Biochemist: The target is bacterial 50S ribosomal protein L30: MTDVATKPKGPSRRARKAAGGRAIKVTLVRSLIGSPRDQRETAKGLGLRKLRSHAVLEDTPAVRGMVRKIAHAVEVETVEKP

The starting antibody Fv is: VH: EVQLQQSGPELVQPGASVKISCKTSGYSFTSSQIHWVKQSHGKSLEWIGGIITVLGVASYKQSFKDKATLTVDKSSSTAYMELNSLTSEDSAVYYCATTKHDYWGQGTLVTVSA VL: DILLTQSPAILSVSPGERVSFSCRASQSISRELHWFQQRINGSPRLLIEYASSLQSGIPSRFSGSGSGTDFTLTINSVESEDIADYYCQQGYTYPYTFGSGTKLEIK

Where does it sit?

Structural biologist: The site spans helix residues Q39, R64, V67 and R68, strand residues I24 and V74 through T78, and loop residues including R30, I33 to S35, A71 and H72. Numbering is sequential along each chain; antibody residues carry VH or VL, and the others are the target's. Every structure and outcome here comes from computation, with nothing measured at the bench.

Biochemist: The first mutant combines VH T30->F, VH L55->K and VL Y92->I. VH T30 grazes V76 and E77, VH L55 rests on I24, R64 and V76, and VL Y92 hydrogen-bonds to the backbone of G34 and S35. What happens?

Structural biologist: It is expected to be a much weaker binder, and no reliable pose emerges. Lysine may sit badly among hydrophobic residues and beside an arginine, but the three substitutions can't be separated.

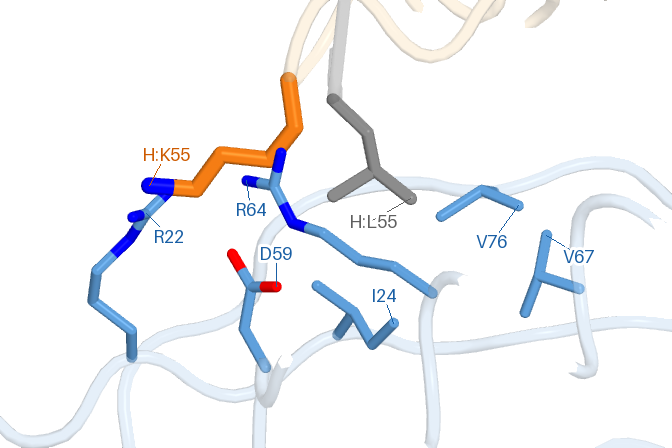
VH L55->K laid onto the earlier pose near I24, R64 and V76, with the old side chain gray, the new one orange and target residues blue. The close-ups each come from a single predicted structure, whose polar contacts are dashed; the text follows the consensus of the predictions, so the two can differ.

Biochemist: And VH K100->H? That CDR-H3 lysine only brushes E75.

Structural biologist: Expect a far weaker binder, again without a trustworthy pose. Losing a positive charge near E75 might matter, though so faint a contact hardly explains it.

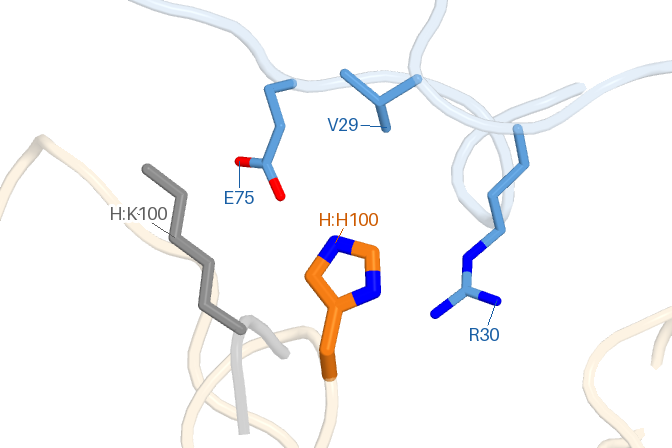
VH K100->H laid onto the earlier pose, with V29, R30 and E75.

Biochemist: What about VH L55->M? Besides its packing, this CDR-H2 leucine makes a backbone hydrogen bond to R64.

Structural biologist: This is expected to be a stronger binder and becomes the running best. Methionine keeps I24, R64 and V76 and adds V67, so its longer, flexible chain probably fills the hydrophobic patch better. The bond to R64 drops out, as does one from VH Q33 to V74, while the VL G91 backbone gains one to R30.

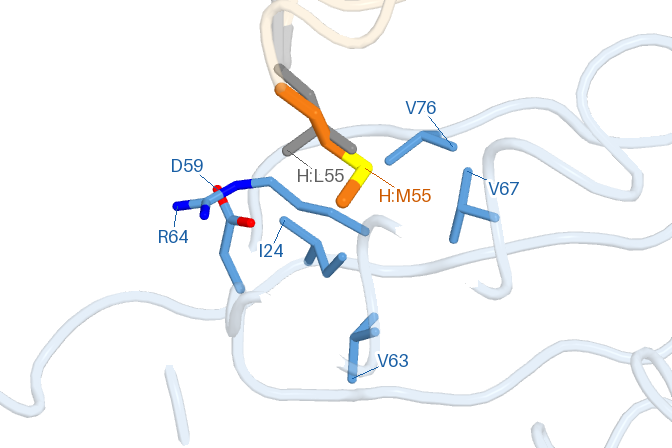
VH L55->M beside I24, R64, V67 and V76.

Biochemist: On that background comes VH S59->A, where serine lightly touches R68 and A71.

Structural biologist: A weaker binder is expected. Alanine holds no lasting target contact, although VH M55 recovers the bond to R64. The small hydroxyl may suit this polar edge.

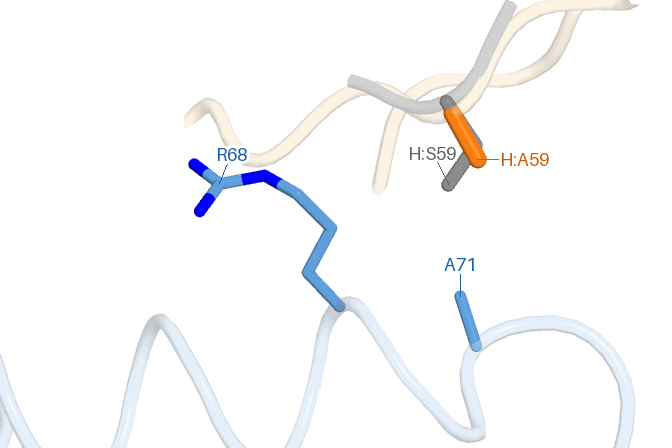
VH S59->A with R68 and A71.

Biochemist: VH V57 lies against R64 and R68. How does VH V57->I fare?

Structural biologist: It is expected to bind about as well as the running best, so it isn't kept. Isoleucine's extra carbon reaches V67, apparently too little to matter alone.

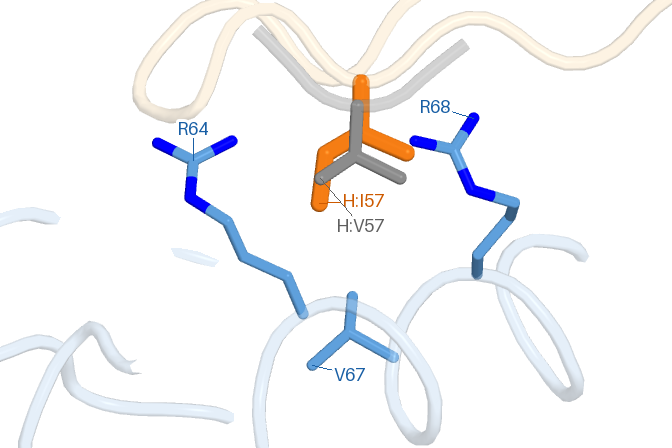
VH V57->I against R64, V67 and R68.

Biochemist: Suppose VH V57->I comes with VL S30->N and VL T93->S. VL S30 has no stable contact, and VL T93 skims Q39 and H72.

Structural biologist: Predicted binding is essentially unchanged, and none is retained. VH I57 again reaches V67, VL N30 finds no steady partner, and VL S93 only grazes H72.

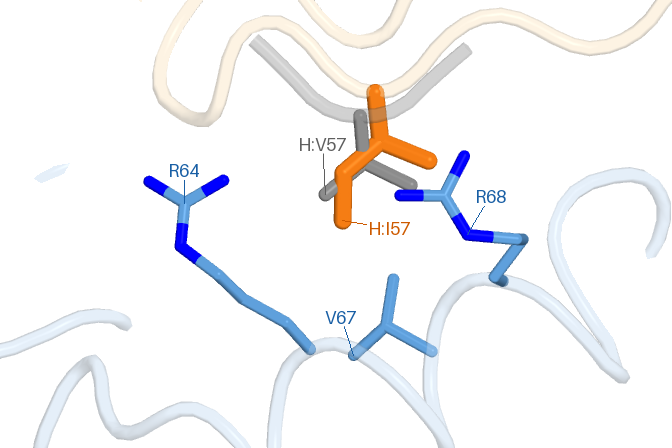
VH V57->I in the triple mutant, with R64, V67 and R68.

Biochemist: Next are VH M55->L, VL R31->K and VL Y94->F. The methionine covers the patch around V67, VL R31 has no persistent contact, and VL Y94 leans on A71 and H72.

Structural biologist: Together they are expected to give a much weaker binder. Leucine gives up V67, and VH I52 loses A71; VL F94 packs as tyrosine did, and VL K31 remains unengaged. Undoing the methionine plausibly costs something, but the VL substitutions may contribute too.

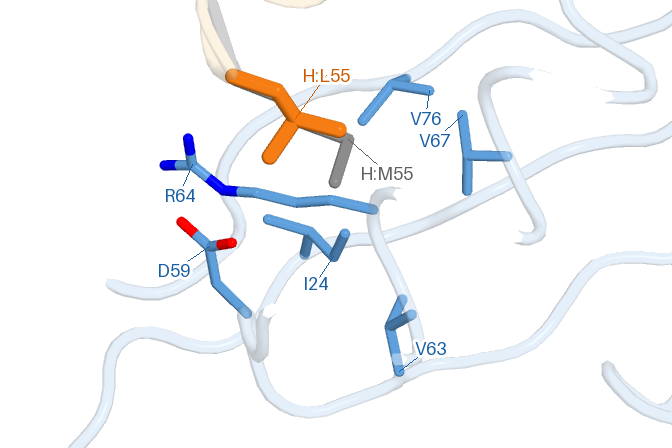
VH M55->L near I24, R64, V67 and V76.

Biochemist: In CDR-L3, VL Y96 now just glances off R30 and H72. What does VL Y96->F do?

Structural biologist: We expect a comparable binder, so the running best stays. Phenylalanine settles against H72, and the hydroxyl seems dispensable.

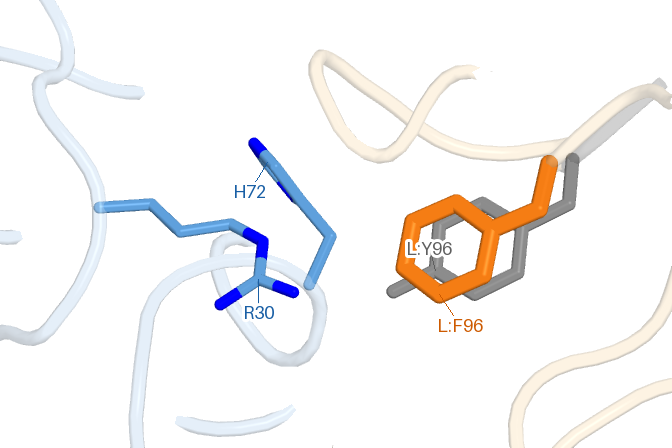
VL Y96->F with R30 and H72.

Biochemist: And VL G91->Y, where glycine's backbone hydrogen-bonds to R30?

Structural biologist: That is expected to be neither stronger nor weaker, and is set aside. Tyrosine preserves the bond and lies against R30, so there seems to be room for a ring but little reward.

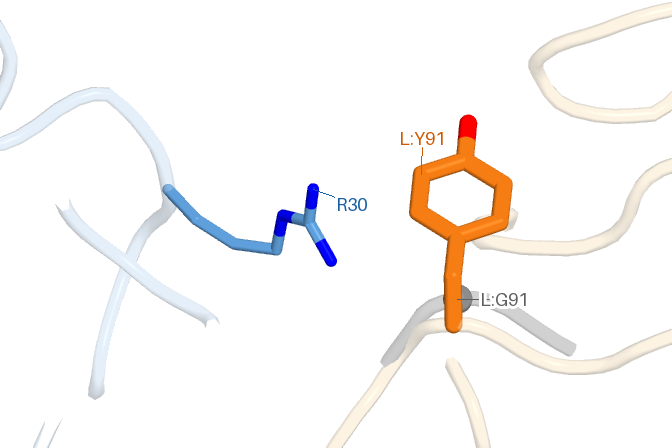
VL G91->Y beside R30.

Biochemist: What of VH V57->E, replacing the valine that rests on R64 and R68?

Structural biologist: The mutant is expected to be a far weaker binder. Glutamate still lies against R64 and forms a salt bridge with R68, but the VH A58 backbone loses its hydrogen bond to R68. Since valine and isoleucine both fit, the position probably needs nonpolar contact with the arginine stems, and the ion pair may not repay stripping water from a carboxylate.

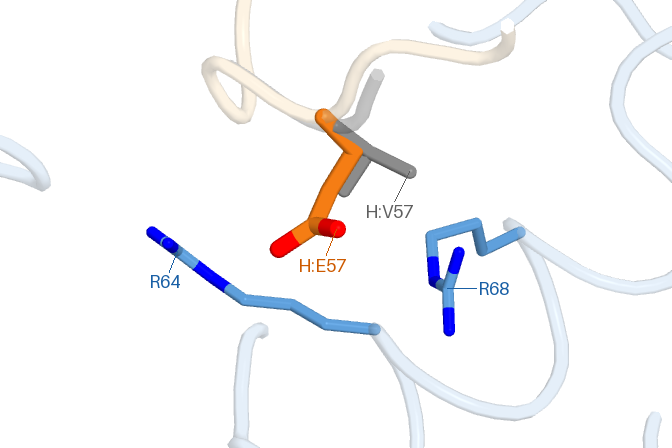
VH V57->E with R64 and R68.

Biochemist: Then VH S59->D, at the serine that brushes R68 and A71?

Structural biologist: Here a much weaker binder is expected. Aspartate merely grazes R68, with no salt bridge. Given the alanine result, this spot seems to prefer something small, polar and uncharged, though the contacts don't account for so large a drop.

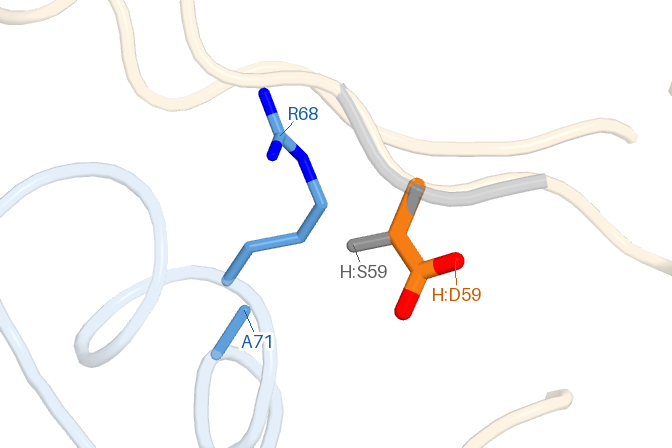
VH S59->D near R68 and A71.

Biochemist: Now take VH V57->I, VL S30->N and VL Y96->F together. The valine meets R64 and R68, the serine has no steady partner, and the tyrosine skims R30 and H72.

Structural biologist: The combination is expected to be a stronger binder, and all three enter the running best. VH I57 adds V67, VL N30 hydrogen-bonds to the I33 backbone, and VL F96 packs against H72. The bonds from VH Q33 to V74 and VH M55 to R64 return. Each substitution appeared earlier without a gain, so small benefits may be adding up.

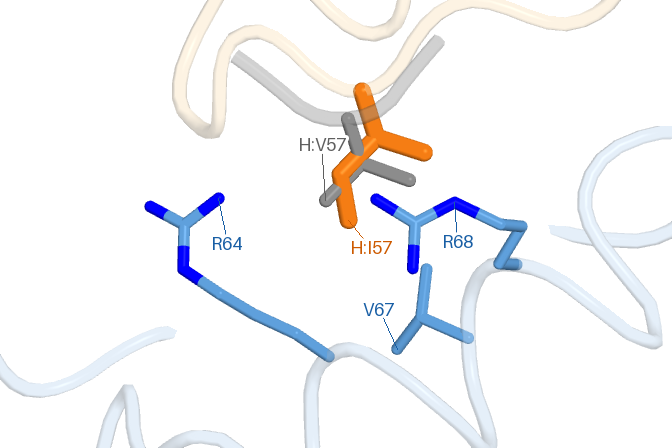
VH V57->I in this combination, against R64, V67 and R68.

Biochemist: From there, consider VH I52->V, VL Y92->Q and VL F96->L. VH I52 sits on A71 and V76, VL Y92 now bonds to the backbone of I33 and G34, and VL F96 rests on H72.

Structural biologist: That is expected to be a weaker binder. VH V52 loses A71, and VL L96 has no sustained contact. VL Q92 keeps I33 but trades G34 for a backbone bond to H72, and VL T93 bonds to Q39. The new hydrogen bonds may not offset the lost packing, though no single substitution can be blamed.

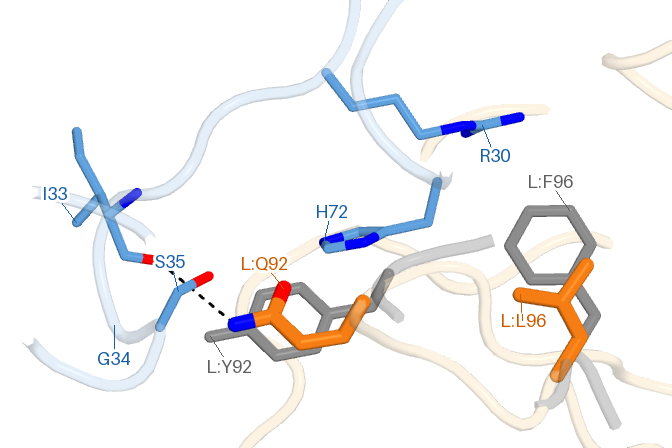
VL Y92->Q and VL F96->L with R30, I33, G34, S35 and H72.

Biochemist: How about VH I57->P, VL T93->Q and VL F96->Y? The isoleucine spans R64, V67 and R68, the threonine skims Q39 and H72, and the phenylalanine meets H72.

Structural biologist: A far weaker binder is expected, and its placement is too uncertain to read contacts. Proline could distort CDR-H2, but it isn't examined alone.

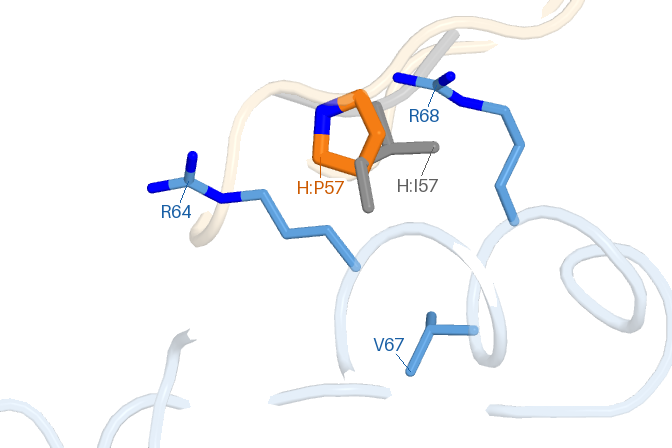
VH I57->P laid onto the earlier pose, with R64, V67 and R68.

Biochemist: And VH S31->P in CDR-H1, where serine packs against E77?

Structural biologist: This mutant is expected to be a stronger binder and becomes the running best. Proline itself makes no steady contact, but the pose shifts, and VH S32 now packs against E75 and hydrogen-bonds to the V76 backbone. By restricting the loop, proline may present its neighbour to the target strand.

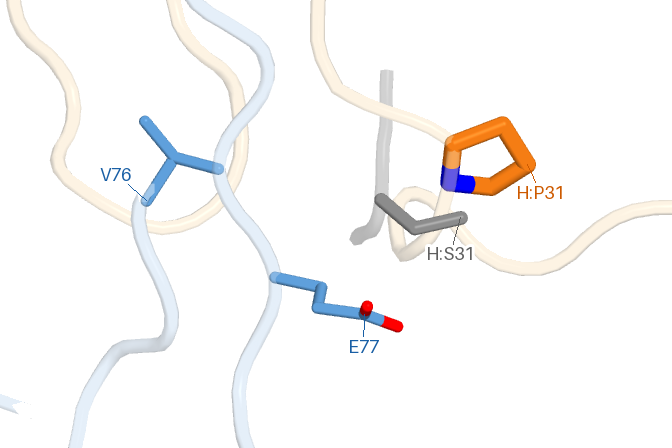
VH S31->P near V76 and E77.

Biochemist: Which design is best overall?

Structural biologist: That one, carrying VH S31->P, VH L55->M, VH V57->I, VL S30->N and VL Y96->F. It is expected to be a much stronger binder than the start, with a confidently predicted interface. Its sequence is: VH: EVQLQQSGPELVQPGASVKISCKTSGYSFTPSQIHWVKQSHGKSLEWIGGIITVMGIASYKQSFKDKATLTVDKSSSTAYMELNSLTSEDSAVYYCATTKHDYWGQGTLVTVSA VL: DILLTQSPAILSVSPGERVSFSCRASQSINRELHWFQQRINGSPRLLIEYASSLQSGIPSRFSGSGSGTDFTLTINSVESEDIADYYCQQGYTYPFTFGSGTKLEIK

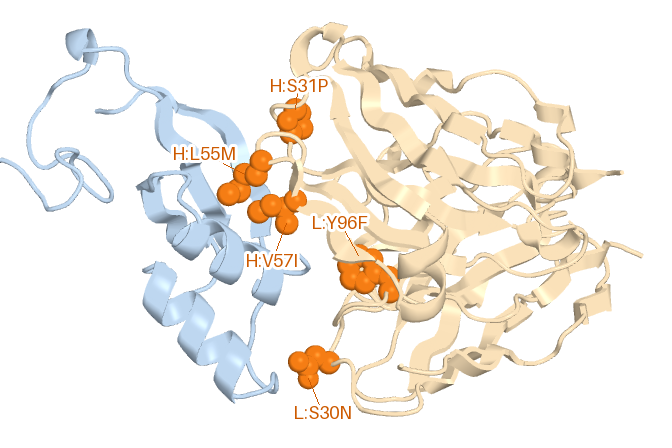
The final complex, with the target pale blue, the antibody pale orange and side chains that differ from the start as orange spheres.

Biochemist: So what does this target want from a binder?

Structural biologist: The predictions favor a nonpolar CDR-H2 over I24, V67, A71, V76 and the stems of R64 and R68: methionine at VH 55, isoleucine or valine at VH 57, and VH I52 and VH V54 alongside. They favor aromatic rings against H72, from VL Y94 and VL F96. Around these, VH S32, VH Q33, VL N30 and VL Y92 hydrogen-bond to exposed target backbone, with proline at VH 31 apparently helping indirectly.

They also favor keeping VH S59 and VH K100, light as their contacts are. Avoid acids at VH 57 and VH 59 despite the nearby arginines. Lysine at VH 55, proline at VH 57 and smaller side chains at VH 52 or VL 96 are suspect, though seen only in combinations. Above all, the predictions favor close nonpolar packing supported by hydrogen bonds to the target's backbone.